Researcher: The target is a bacterial amino acid-binding protein: MILKRLSPGFAICKLPADAKLPDWSTQASLFFIARTDDELSIICPQSEVPAEIEASRDWICFRVDGDLDFEEIGVVARVSAPIADAGISLFLVSTHDRDYVLVHADNVTQAIDIYRDNGFTILNEDA

The starting design is an 80-residue minibinder: SKSALERAMDNASDLIDELAEKGKDKMTLAVSALPDEITGKEFRELKKFVRDKAKSLGMKVELAFMGKLSAKEAKSLASQ

Computed backbone of the complex, before any changes:
Amino acid sequence: MILKRLSPGFAICKLPADAKLPDWSTQASLFFIARTDDELSIICPQSEVPAEIEASRDWICFRVDGDLDFEEIGVVARVSAPIADAGISLFLVSTHDRDYVLVHADNVTQAIDIYRDNGFTILNEDA
Amino acid sequence: SKSALERAMDNASDLIDELAEKGKDKMTLAVSALPDEITGKEFRELKKFVRDKAKSLGMKVELAFMGKLSAKEAKSLASQ
């Protein structure tokens, strides 16, 4: 089972729930946006985020590249539980076709070691 | 007051409308729901609502879970 480390660093931004969606949040080819009653949450490449925006920066995104026989529920558990069990905070984005896990750069070396110990292959996007 | 499902539908609809105004018509993106406030059946209704609205605007939009997970939450999600 393969995790592909995406090359840009990502930012996680929290805006007021009633904020208009900023133009910078949708400029890259990959971005994630959630609006709830409490917030407008934006995850996008950190190079797109203006310096004045309060954001949690330096998040590393892993895309799950699954095997043919891999089930969606099984993928979520396998990519999330080992990291969370180690006490490492993570963000999960689980779509119909793809799963993504974000881990802060401060923890990424430990996360990679855990993934390799759990049978994952880690590839770099630019490789 | 609105139910959790209705609020999630309104929030997703507003985001889809904003994306349409920005000319985004071929993007696959995640739109979060509040999964701990709605049932699995309600989540499927939300997915259908999002798909139908996006299709009516000529857009490709997917509903996704997006959020921070503890070990307990990750295990709970896996058991579904």

How does it sit?

Modeller: Every structure and binding effect here is computed, not measured. The binder's two strands pair with target strands through backbone hydrogen bonds, strand 1 at target Ile33 and strand 2 at target Leu90, Leu92 and Ser94. Binder Met66 reaches a largely hydrophobic patch that includes target Phe32, Ala34, Ile43 and Val93. Helix 1 lies across target Leu21 and Ile33 and forms salt bridges with target Asp23, Arg35 and Asp37, while helix 3 rests near target Ser80. From here on, residues are the binder's unless marked as the target's.

Researcher: What does N11H/F65T/A74Y do?

Modeller: Predicted binding stays about level with the start. Originally, Asn11 hydrogen-bonds to target Asp37, Phe65 lies against target Leu92 and Ala74 against target Ser80. The variant's placement is uncertain, so its new contacts are unknown.

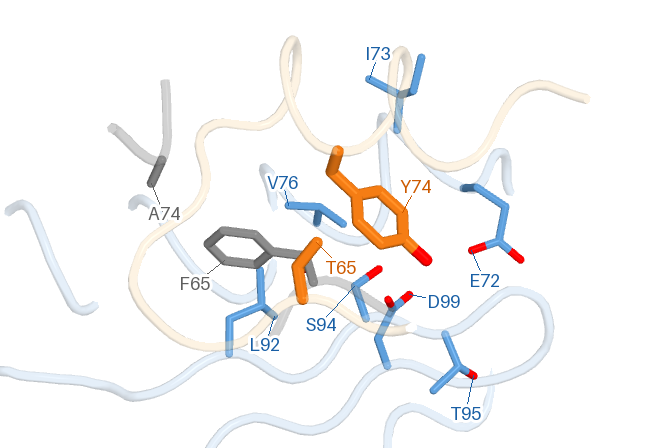
A74Y and F65T laid onto the earlier pose near target Val76, Leu92 and Ser94, with old side chains gray, new ones orange and target residues blue. In every panel, a dashed line is a polar contact in that particular model; only those that persist from model to model count as bonds in the text.

Researcher: And N11H/A64G?

Modeller: By the model, it is about as likely to bind as the start. His11 keeps asparagine's contacts with target Arg35 and Asp37, and adds target Thr36 and a hydrogen bond to that aspartate's backbone. Gly64 lacks the methyl that met target Thr95, so gain and loss may cancel.

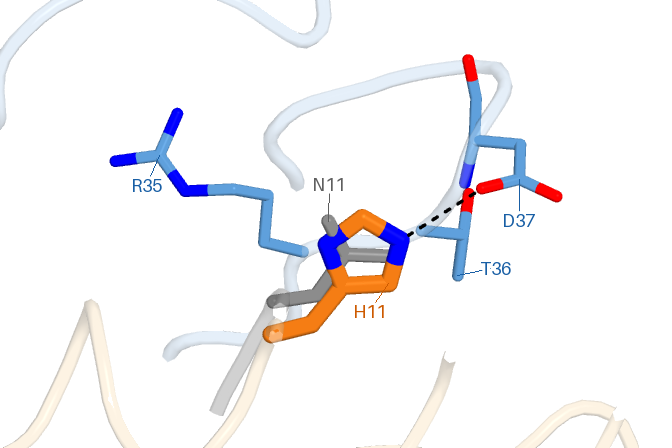
N11H with target Arg35, Thr36 and Asp37.

Researcher: What about N11H/M27A/A74Y?

Modeller: The complex is predicted to be about as stable as before. His11 makes the same additions, Ala27 still reaches target Phe31, and Tyr74 spreads from target Ser80 to target Ala77 and Ala81. Meanwhile, Met66 loses target Phe32 and Ser41.

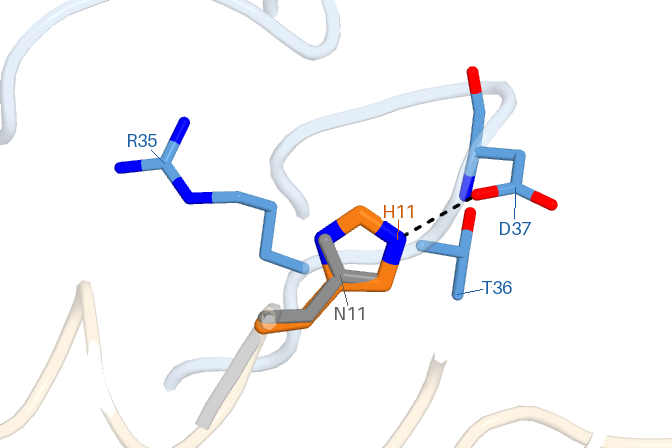
N11H beside target Arg35, Thr36 and Asp37.

Researcher: How does L15W/K22H fare?

Modeller: It is predicted to destabilize the complex. Leu15 fitted against target Ile33, Ala34 and Arg35, and Lys22 formed a salt bridge with target Asp23. No reliable pose emerges, but tryptophan may be too bulky there, and mostly neutral histidine is a poor substitute for lysine's charge.

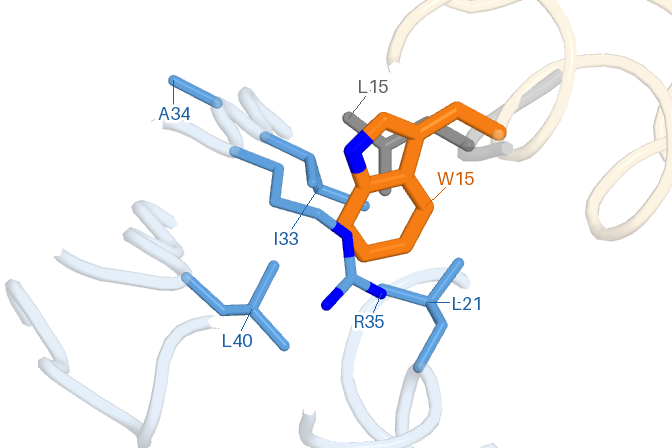
L15W among target Leu21, Ile33, Ala34 and Arg35.

Researcher: And S70D/A74Y?

Modeller: The predicted chance of binding hardly moves. Loop residue Ser70 only grazed target Ala84, so it had little to lose. Where the aspartate and tyrosine settle is unresolved.

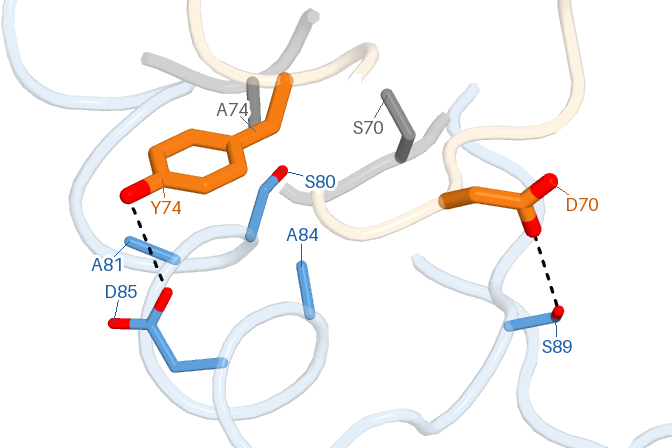
A74Y and S70D near target Ser80, Ala84, Asp85 and Ser89.

Researcher: What happens with K24R/G67E/L69F?

Modeller: Predicted stability is essentially unchanged. Arg24 keeps lysine's hold on target Thr26 and adds target Ala28 and Phe31. Glu67 and Phe69 preserve the strand pairing, which needs only their backbones, and the ring gains target Ser80. Lost contacts elsewhere, including Phe65 with target Leu92, may offset this.

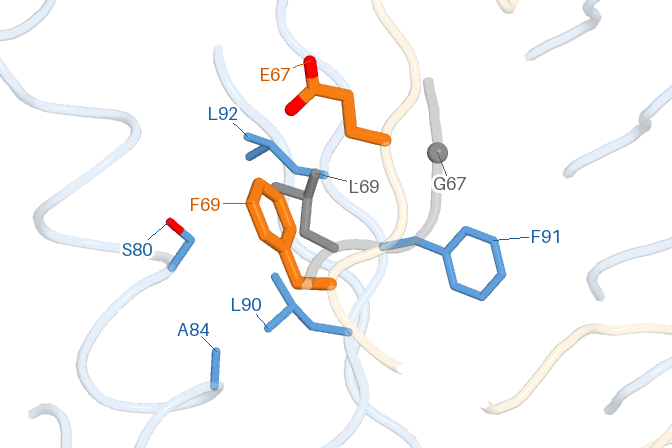
L69F and G67E with target Ser80, Leu90, Phe91 and Leu92.

Researcher: And R7N/M27S/G67L?

Modeller: The model makes it neither more nor less likely to bind. Asparagine cannot form Arg7's salt bridge with target Asp37, and serine offers target Phe31 less hydrophobic surface than methionine. Whether Leu67 compensates is unclear, because the pose is uncertain.

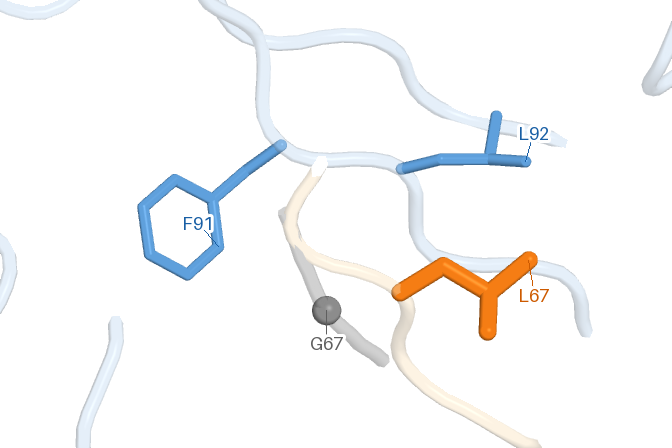
G67L beside target Phe91 and Leu92.

Researcher: What about N11H/A74Y?

Modeller: This pair leaves predicted binding much as it was. His11 again gains its extra hydrogen bond to target Asp37. Tyr74 now meets target Val76 instead of target Ser80, suggesting that the ring has no single preferred seat.

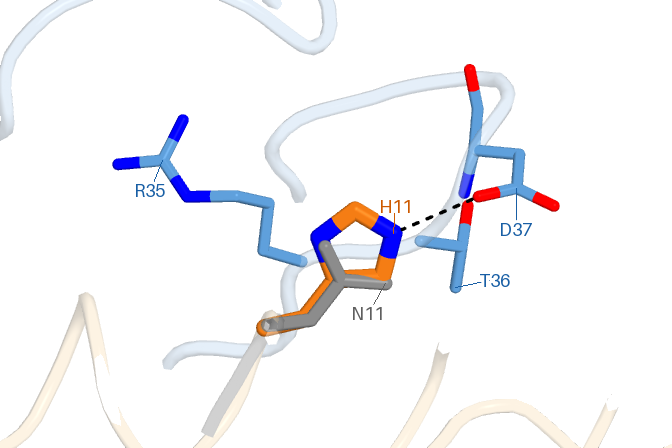
N11H next to target Arg35, Thr36 and Asp37.

Researcher: How does S32P/F65T compare?

Modeller: It is on a par with the start in predicted stability. Pro32 rests against target Thr36, where serine only brushed the neighbouring residues. Thr65 keeps the backbone hydrogen bond to target Ser94 but gives up the ring's contact with target Leu92, and Met66 loses target Phe32.

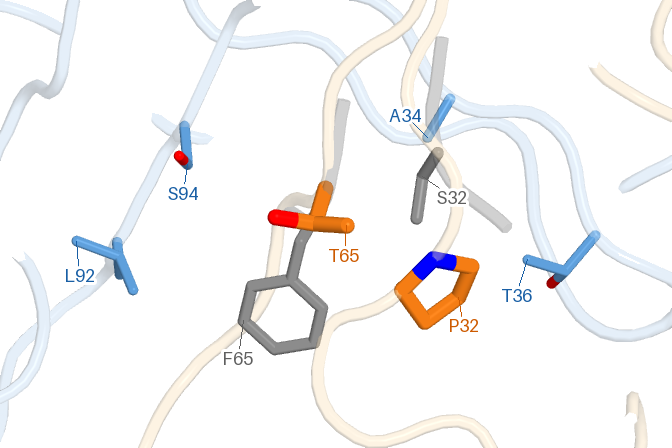
F65T and S32P with target Ala34, Thr36, Leu92 and Ser94.

Researcher: And N11H/K22M?

Modeller: No real change in binding is predicted. His11 behaves as before. Met22 gives up lysine's salt bridge to target Asp23 and hydrogen bond to target Leu21, but lies against that leucine and target Thr26. The salt bridge therefore seems dispensable, at least alongside His11.

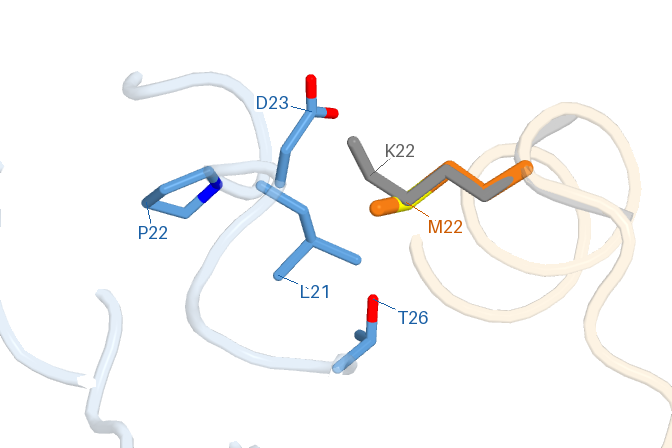
K22M near target Leu21, Asp23 and Thr26.

Researcher: What does N11H/M27A/A64G do?

Modeller: It is more likely to bind, by the model, and becomes the running best. His11 adds target Thr36, Gly64 loosens against target Thr95, and Ala27 retains target Phe31. Thr28 gains a backbone hydrogen bond to target Ile33. Since N11H/A64G was neutral, M27A makes the difference in this background, perhaps because a smaller side chain lets strand 1 settle closer.

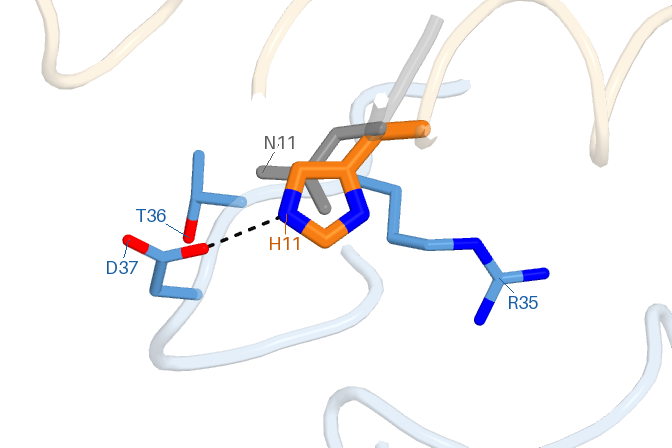
N11H with target Arg35, Thr36 and Asp37.

Researcher: Building on that, what about K24L/F65T/S70D?

Modeller: These mutations are predicted to stabilize the complex, and all are carried forward. Leu24 stays against target Thr26 without lysine's hydrogen bond, Thr65 keeps the pairing with target Ser94, and Asp70 skims target Ser89 instead of target Ala84. Thr28's new hydrogen bond disappears. The contacts don't explain the gain, though threonine generally suits a strand.

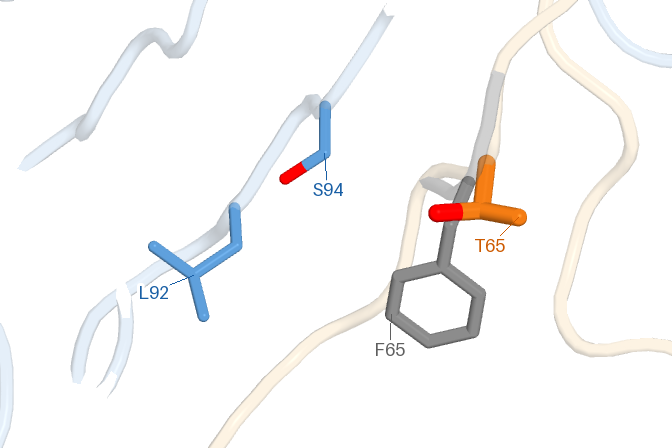
F65T beside target Leu92 and Ser94.

Researcher: And L19P/K68F/D70Y?

Modeller: By the model, it is far less likely to bind than the running best. Leu19 touched target Leu21, Lys68 lay along target Phe91, and Asp70 was peripheral. The variant cannot be placed reliably. Proline may disrupt helix 1, since it lacks the backbone NH that a helix uses, but the other mutations could contribute.

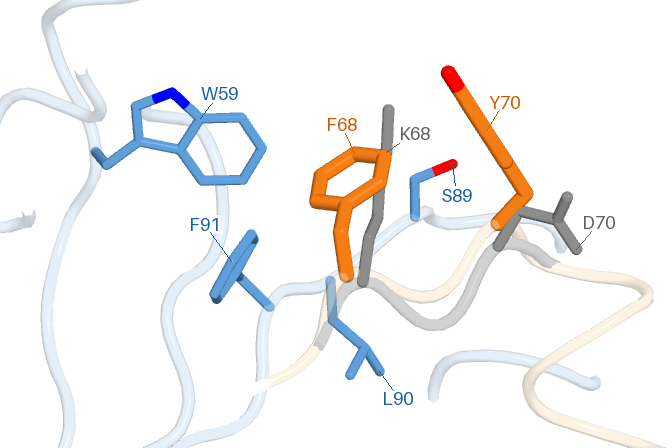
K68F and D70Y near target Trp59, Ser89 and Phe91.

Researcher: How does A27F/E62M fare?

Modeller: The model expects it to destabilize the complex. Met62 touches target Asp97 without glutamate's like-charge repulsion, and Phe27 meets target Phe31 as alanine did. Both look reasonable, so the contacts leave the loss unexplained. A preference for small size at position 27 would fit, but this design doesn't isolate it.

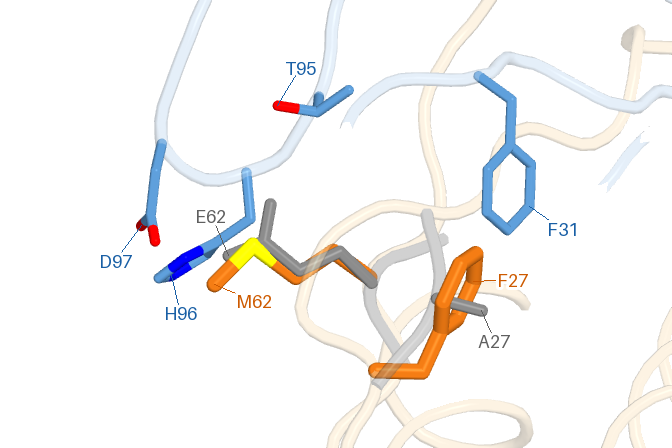
E62M and A27F with target Phe31, Thr95, His96 and Asp97.

Researcher: What about S32P/E37K?

Modeller: Binding becomes more likely, by the model, making this the running best. Pro32 firms up serine's faint contact with target Thr36. Glu37 had no lasting partner, whereas Lys37 just reaches target Asp38, and its positive charge may suit that acidic loop. Leu29 also gains target Ile33, and Glu62 a hydrogen bond to the backbone of target His96.

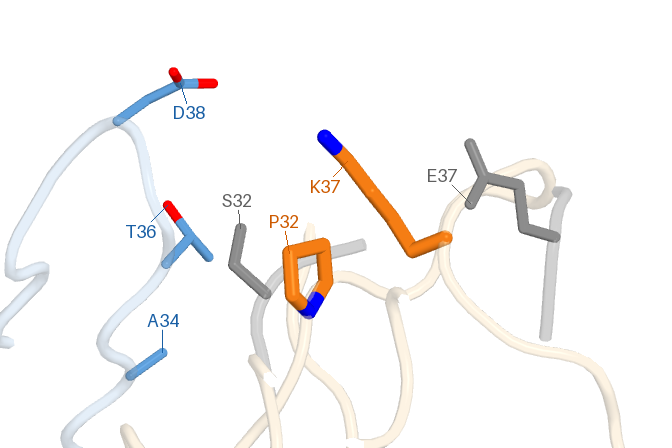
S32P and E37K near target Ala34, Thr36 and Asp38.

Researcher: And D36P/A74L?

Modeller: The pair is predicted to stabilize the complex and joins the running best. Ala74 had only a glancing contact with target Ala84, while Leu74 reaches target Ser80 and Leu90, the latter no longer touched by Leu69. Leucine may fill that mostly hydrophobic space well. Position 36 has no lasting target contact either way, but proline might stiffen its loop, so neither mutation gets sole credit.

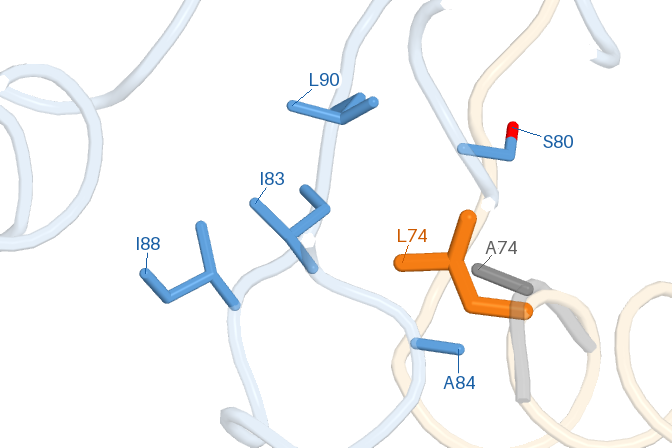
A74L among target Ser80, Ile83, Ala84, Ile88 and Leu90.

Researcher: What does L19H/D70L do?

Modeller: It is predicted to destabilize the complex severely. Histidine replaces Leu19's hydrophobic contact with target Leu21 by a polar ring, and leucine removes the loop charge near target Ser89. The new pose is uncertain. L19P/K68F/D70Y altered both positions too, so either could be the sensitive one.

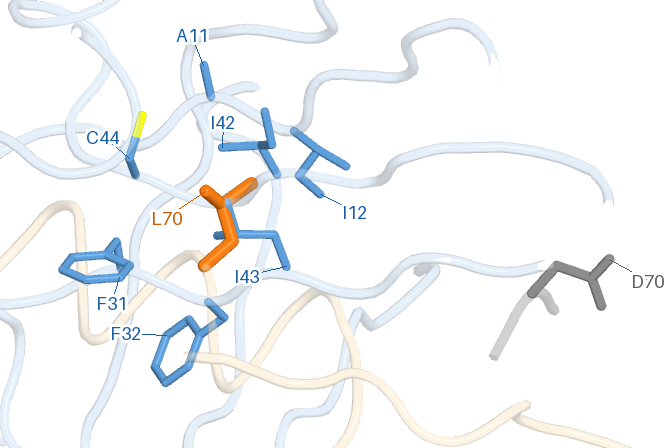
D70L laid onto the earlier pose, with target Phe31, Phe32, Ile42 and Ile43.

Researcher: And A30I/M66F/L77F?

Modeller: This design is much less likely to bind, by the model. Ile30 keeps its pairing with target Ile33 and reaches target Phe32 and Ala34, exactly the contacts that Met66 loses on becoming phenylalanine. Phe77 meets target Val76, where leucine only brushed target Ser80, and Glu62 loses contacts with target His96 and Asp97. Two enlarged side chains may crowd a patch that flexible methionine fitted well.

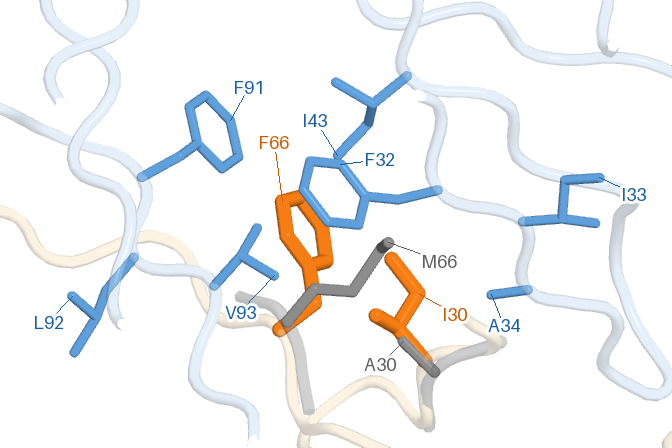
M66F and A30I with target Phe32, Ala34, Ile43, Phe91 and Val93.

Researcher: Which design is best overall?

Modeller: The one carrying N11H/K24L/M27A/S32P/D36P/E37K/A64G/F65T/S70D/A74L. By the model, it is far more likely to bind than the start, and its interface is predicted with confidence.

Its sequence is: SKSALERAMDHASDLIDELAEKGLDKATLAVPALPPKITGKEFRELKKFVRDKAKSLGMKVELGTMGKLDAKELKSLASQ

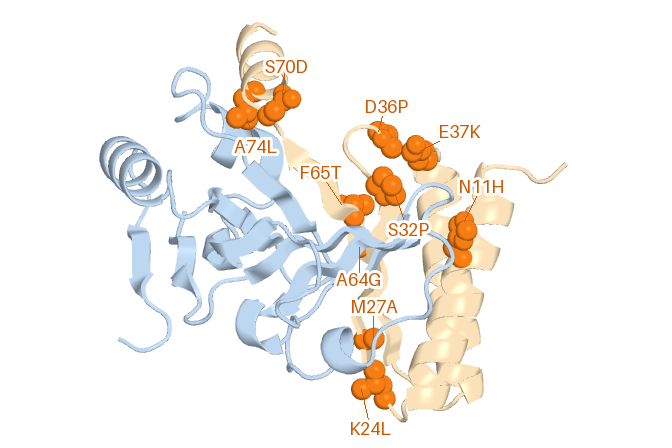
The whole final complex, with the target pale blue, the binder pale orange and side chains that differ from the start as orange spheres.

Researcher: What does this target want from a binder?

Modeller: The predictions favor backbone pairing on both strands: Thr28 and Ala30 with target Ile33, and Thr65, Gly67 and Leu69 with target Ser94, Leu92 and Leu90. Around that, they favor flexible, hydrophobic Met66, small side chains at 27 and 30, and leucines at 15, 19 and 74, facing target Ile33, Leu21 and Leu90 respectively. At the polar edge, Arg7 and His11 engage target Asp37 and Glu18 pairs with target Arg35, while Pro32 rests on target Thr36 and Lys37 sits near target Asp38.

They disfavor designs with large aromatics at 15, 27 or 66, and those replacing both Leu19 and Asp70. These mutations came in groups, so individual roles remain inferences, and added contacts alone often bring no predicted gain.